# Nanobody contacts with a DUF7344 protein

The starting design is a nanobody (VHH) set against a largely helical surface of the DUF7344 domain-containing protein from Halalkalicoccus paucihalophilus. All structures and binding outcomes here are computed, not measured.

Target: MTERNPVSPITLSLETIFELLSERRRRYTLYALYETENDGIYLDEPASHVAQLEAPDDQSSTEPVEPYLQEQCLPTLADANVINYDPRTNAVHYWQNPSLEEWVEHAAFKENKLDW

Starting design: QVQLVESGGGLVQPGGSLRLSCAASGFTISSHSMSWVRQAPGEGFEWVSSIGRTGRTYDGDSAKGRFTTSRDDAKNTLYLQMSNLQPEDTGVYYCATGGPFTPIRNARSWGQGTQVTVSS

Numbering is sequential along each chain, not by an antibody scheme. In the binder's CDR2, R53 lies against target Y34 and forms a salt bridge with E101, while binder T54 and Y58 hydrogen-bond to target E105. In CDR3, F101 sits among target Y31, Y34, E35 and A108. The framework covers target F109, L114 and W116.

Each candidate is made from the working design, the best so far, and compared with it. All changes are in the binder.

## CDR2 and CDR3 along the target's helices

R53P, R56S, D59N and F101I together produce far looser predicted binding than the working design. Binder R53 and R56 ordinarily pair with target E101 and E102, so losing both charges, along with the ring of binder F101, is a plausible cause. The candidate has no reliable pose from which to read new contacts.

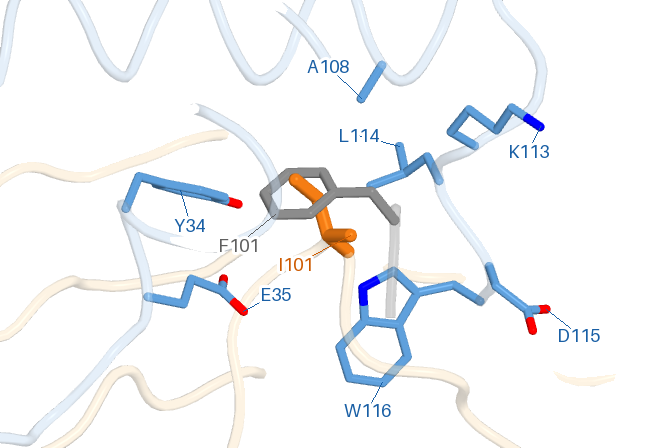
F101I near target Y34, E35 and A108, with the old side chain gray, the new one orange and target residues blue. These views use one predicted model apiece and draw its polar contacts as dashes; the discussion ignores those that don't recur across predictions.

The Y58R, D59N, P100A, P103V variant shows sharply reduced binding in the model and cannot be placed with confidence. It gives up the tyrosine ring lying on target E105 and F109 and the proline touching target L114. Removing both prolines may also loosen CDR3.

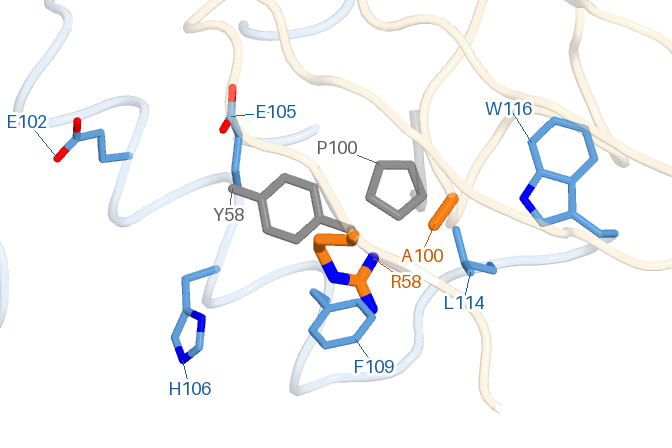
Y58R and P100A laid onto the working design's pose, near target E105, F109 and L114.

Following G52R, Y58Q, P100Y and P103H, predicted binding is greatly reduced. Binder G52 only grazes target Y34 and E105, but an arginine may not fit there. The ring at binder position 58 is gone again, and no dependable pose emerges to separate these effects.

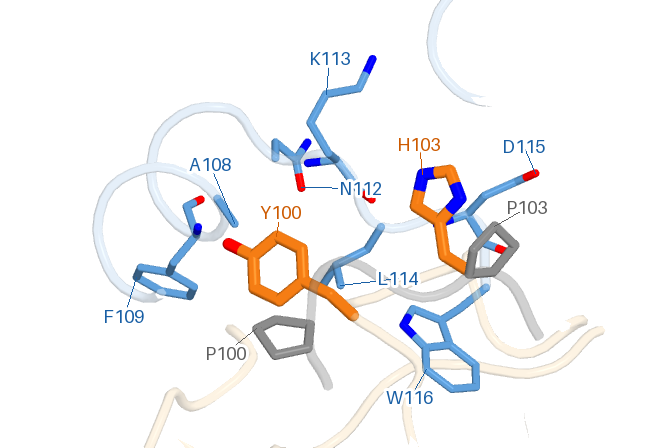
P100Y and P103H overlaid on the working design's pose, beside target F109, L114 and D115.

S33D with I104T produces much looser computed binding, with no settled pose. Binder S33 hydrogen-bonds to target E35, so aspartate would bring like charges together. Threonine would also offer target W116 less hydrophobic surface than binder I104 does.

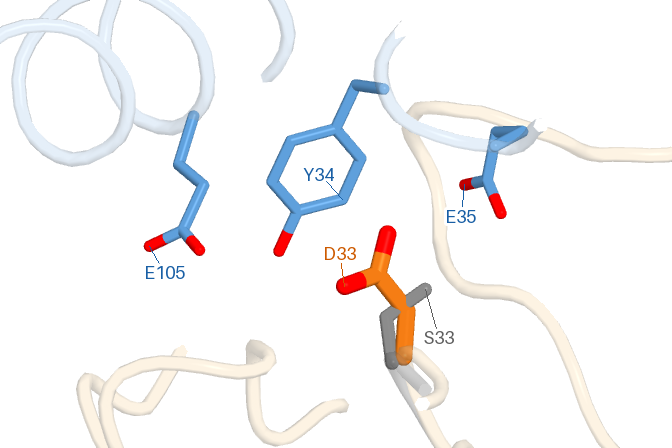
S33D placed on the working design's pose, near target Y34, E35 and E105.

The G52Q, F101Y variant shows far weaker predicted binding, and its placement is uncertain. Glutamine adds bulk beside target Y34 and E105, while tyrosine adds a hydroxyl to a ring already nestled against the target. Either could crowd the interface.

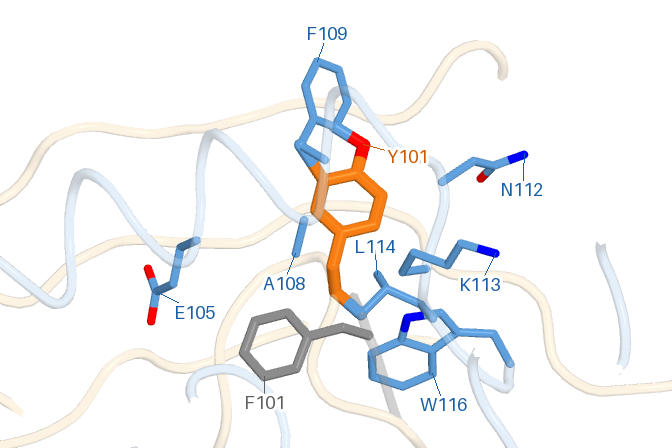
F101Y with target E105, A108, F109 and N112.

## The loops around target Y34, E35 and E105

After S33D, R53L, I104M and R108H, modelled binding falls steeply and no clear pose remains. The replaced arginines form salt bridges with target E101 and E37, and the new aspartate would face target E35. Making the binder more negative probably suits this acidic surface poorly.

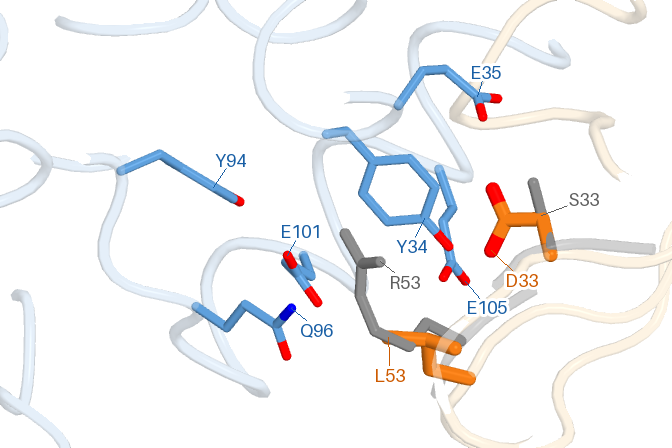
R53L and S33D laid onto the working design's pose, among target Y34, E35, Q96 and E101.

Y58F, D59R, F101L and R108K produce looser predicted binding than the working design. Binder F58 still rests on target E105 and F109 but lacks the hydrogen bond to E105, and binder R59 only skims F109. Binder L101 leaves target Y34 and E35 for E111 and N112, while binder K108 does not keep the salt bridge to target E37. Binder G99 and T102 also lose their hydrogen bonds to target E35, suggesting a general loss of grip around that residue.

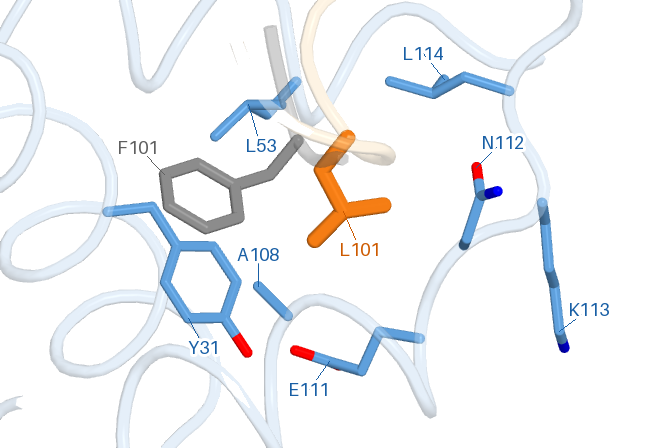
F101L among target Y31, A108, E111 and N112.

The R56Y, G98N, G99P, F101Y variant shows reduced computed binding, and its pose shifts. Proline has no backbone NH, so binder P99 touches target E35 without the hydrogen bond that glycine makes. Binder Y101 keeps target Y31 and A108 but loses Y34 and E35, and binder Y56 and N98 find no steady partner. A new backbone hydrogen bond from binder P100 to target N112 apparently does not compensate.

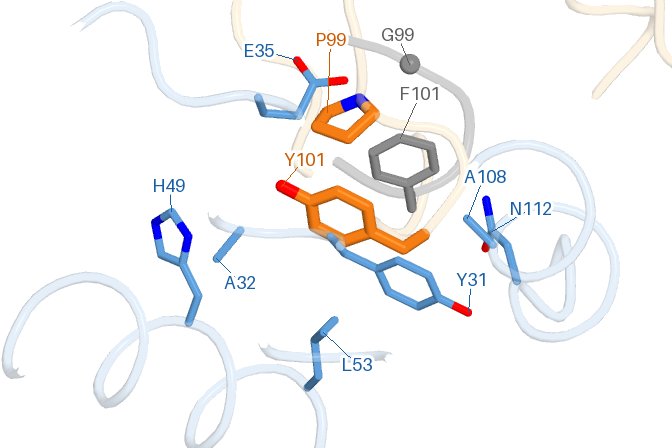
F101Y and G99P near target Y31, E35, A108 and N112.

Following S33L and R53T, predicted binding is much reduced, without a trustworthy pose. Threonine lacks the reach and charge that let binder R53 span target Y34, Q96 and E101. Leucine may be too large for the serine's place against target Y34 and E35.

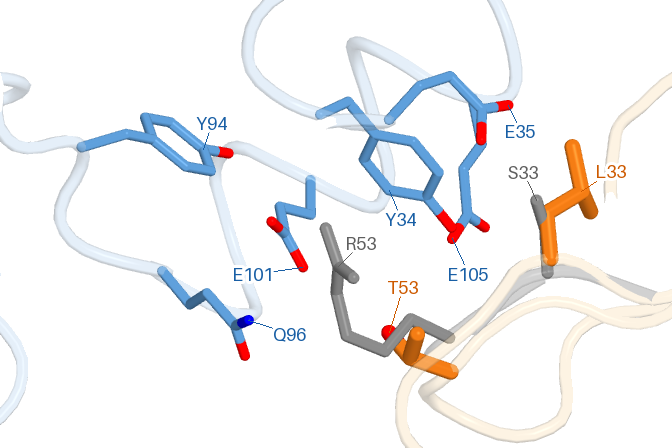
R53T and S33L overlaid on the working design's pose, near target Y34, E35 and E101.

Y58L, G98L, P100K and T102L produce far looser modelled binding. They remove the ring on target F109, the proline on target L114 and a hydroxyl bonded to target E35, and add bulk at a CDR3 glycine. With the pose unresolved, the loss cannot be traced to one change.

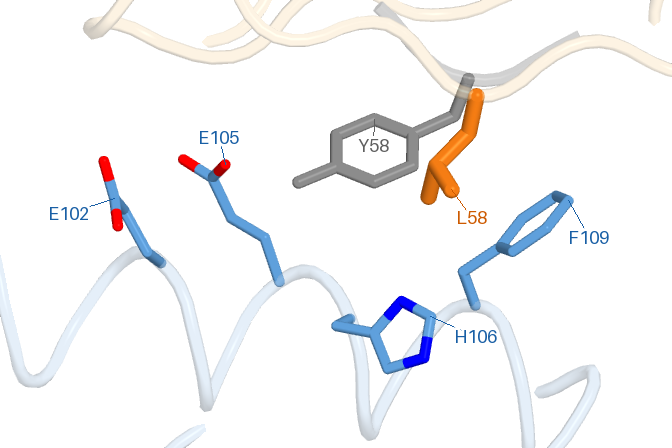
Y58L placed on the working design's pose, beside target E105, H106 and F109.

The R53E, G98T variant shows greatly reduced predicted binding and no convincing placement. Reversing the charge at binder position 53 probably turns the salt bridge with target E101 into repulsion, though the threonine near target E35 may contribute. The starting design is still the working design.

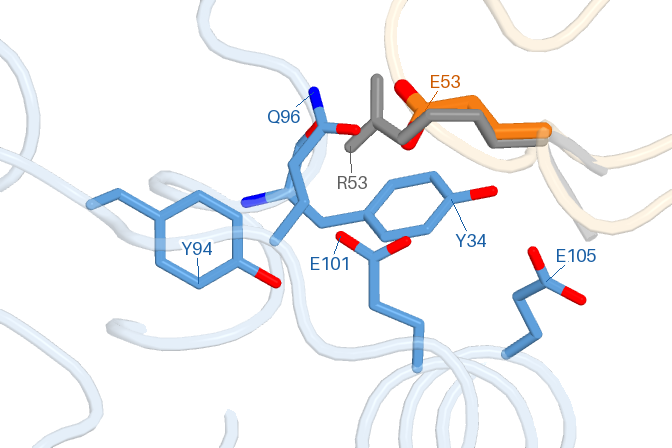
R53E laid onto the working design's pose, near target Y34, Q96, E101 and E105.

## The edge at target E37 and H49

Following H32R and N106F, predicted binding is enhanced. Binder H32 hardly reaches target E37, whereas the longer, positive R32 lies against it and forms a salt bridge, as binder R108 loses its own. Binder F106 trades a hydrogen bond with target Q52 for packing against target H49.

Elsewhere, binder S50 and P100 gain contact with target F109, and binder G99 loses its bond to target E35. The new charge pair and the ring packing may both help, but neither is tested alone. Both changes enter the working design.

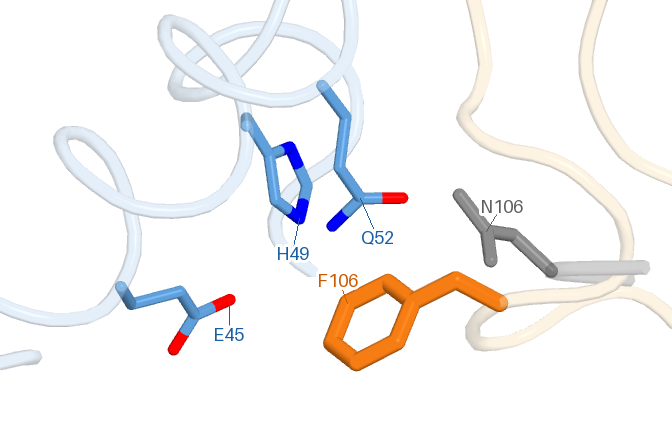
N106F with target E45, H49 and Q52.

## The surface between target Y34 and F109

S33G with S50F produces predicted binding about equivalent to the working design's. Glycine loses the hydrogen bond to target E35 and most of the contact with Y34, while binder F50 packs against target Y34 and E105 instead of F109. Binder G99 regains its bond to target E35, but binder T54 loses its backbone bond to target E105. Gains and losses seem to cancel, and neither change is kept.

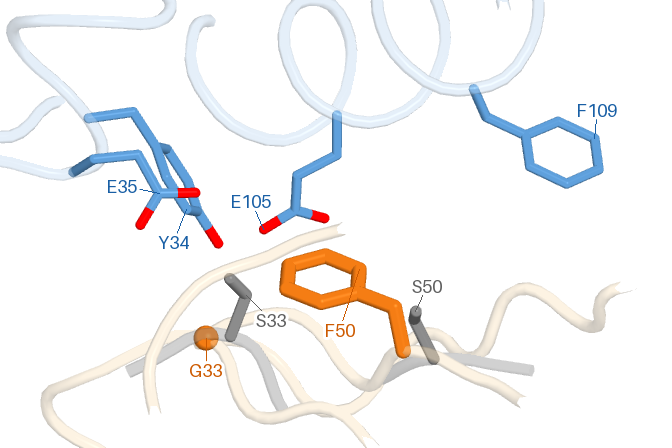
S50F and S33G among target Y34, E35, E105 and F109.

The Y58D, A107Y variant shows much weaker computed binding, with no reliable pose. Aspartate removes the ring covering target E105, H106 and F109 and would put a negative charge beside E105. Binder A107 only brushes target E37, so the effect of tyrosine there is unclear.

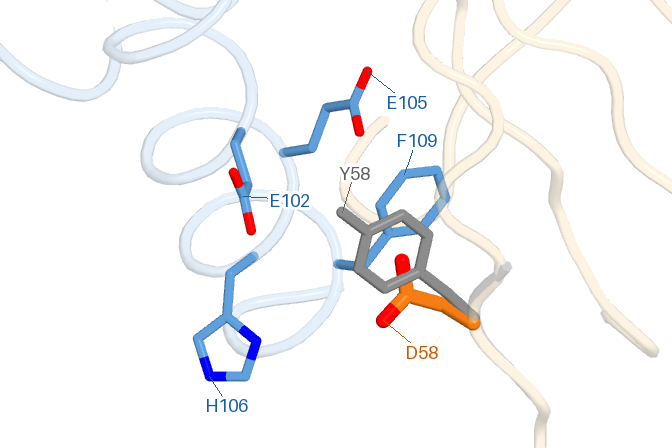
Y58D overlaid on the working design's pose, beside target E102, E105, H106 and F109.

After S33A, R56S, Y58F and T102L, predicted binding is enhanced. Binder A33 keeps the packing against target Y34, binder F58 keeps that against target E105, H106 and F109, and binder L102 settles onto target E35, which threonine scarcely touches in the working design.

The candidate gives up hydrogen bonds to target E35 and E105 and the salt bridge to target E102, so these appear dispensable in this combination. Meanwhile, binder G99 recovers its backbone bond to target E35, and binder R53 its contact with target Q96. A closer fit may explain the gain, though no single change can be credited. All four are carried forward.

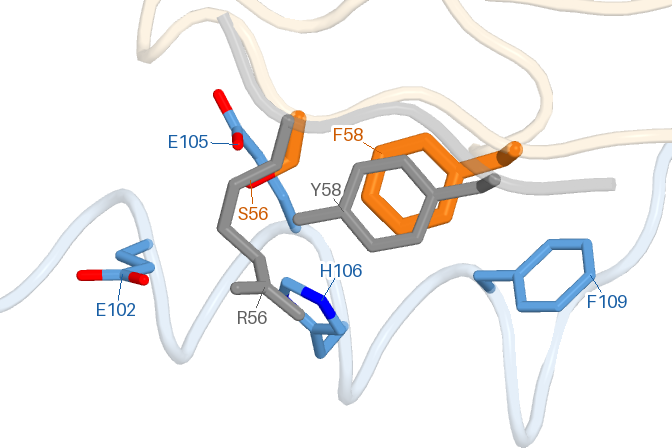
Y58F and R56S near target E102, E105, H106 and F109.

R53Y with L102F produces far looser predicted binding and an uncertain pose, so neither is kept. Tyrosine cannot replace the arginine's salt bridge with target E101, and phenylalanine may be too bulky where leucine meets target E35.

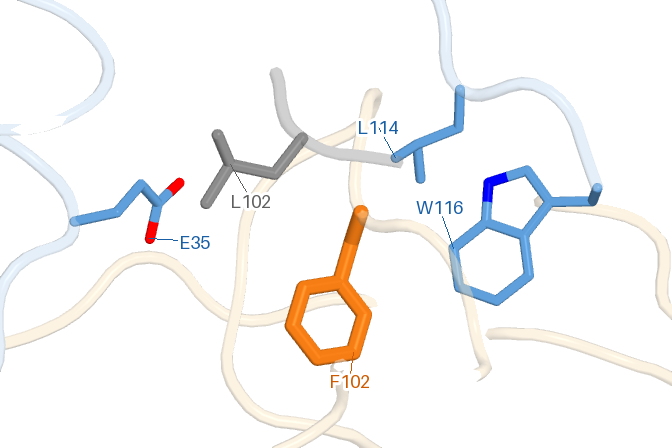
L102F laid onto the working design's pose, near target E35, L114 and W116.

## The whole interface

The best design overall is: QVQLVESGGGLVQPGGSLRLSCAASGFTISSRAMSWVRQAPGEGFEWVSSIGRTGSTFDGDSAKGRFTTSRDDAKNTLYLQMSNLQPEDTGVYYCATGGPFLPIRFARSWGQGTQVTVSS

It carries H32R, S33A, R56S, Y58F, T102L and N106F. Its predicted binding is far better than the starting design's, with moderate confidence in the modelled interface.

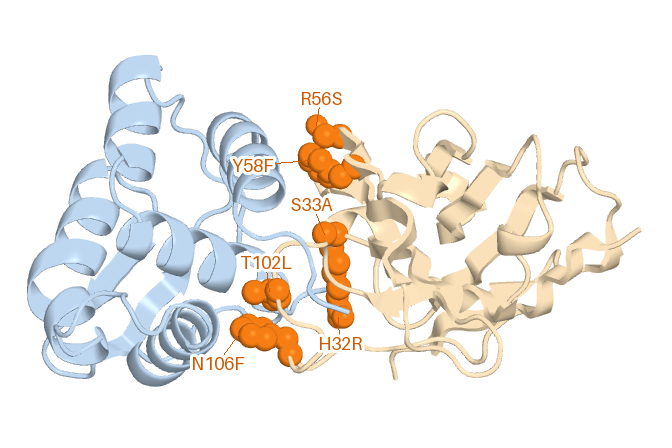
The final complex, with the target pale blue, the binder pale orange and side chains that differ from the start as orange spheres.

The predictions favor well-placed positive charge: binder R53 against target Y34 and E101, and binder R32 at target E37. Every candidate replacing R53 fares far worse, though always alongside other changes, whereas binder R56 can be spared.

They also favor hydrophobic packing. Binder position 58 suits phenylalanine or tyrosine over target E105 and F109, and binder 101 suits phenylalanine between target Y34 and A108. The best design adds leucine at 102 against target E35 and phenylalanine at 106 against target H49, while binder V37, F45, W47, I104 and W110 surround target W116.

Binder position 33 is best kept small and uncharged, and no candidate improves by replacing binder G52, G98, G99 or P100. The predictions argue against bulk at those small residues, and against acidic side chains at binder 33, 53 or 58, where they would face the target's glutamates.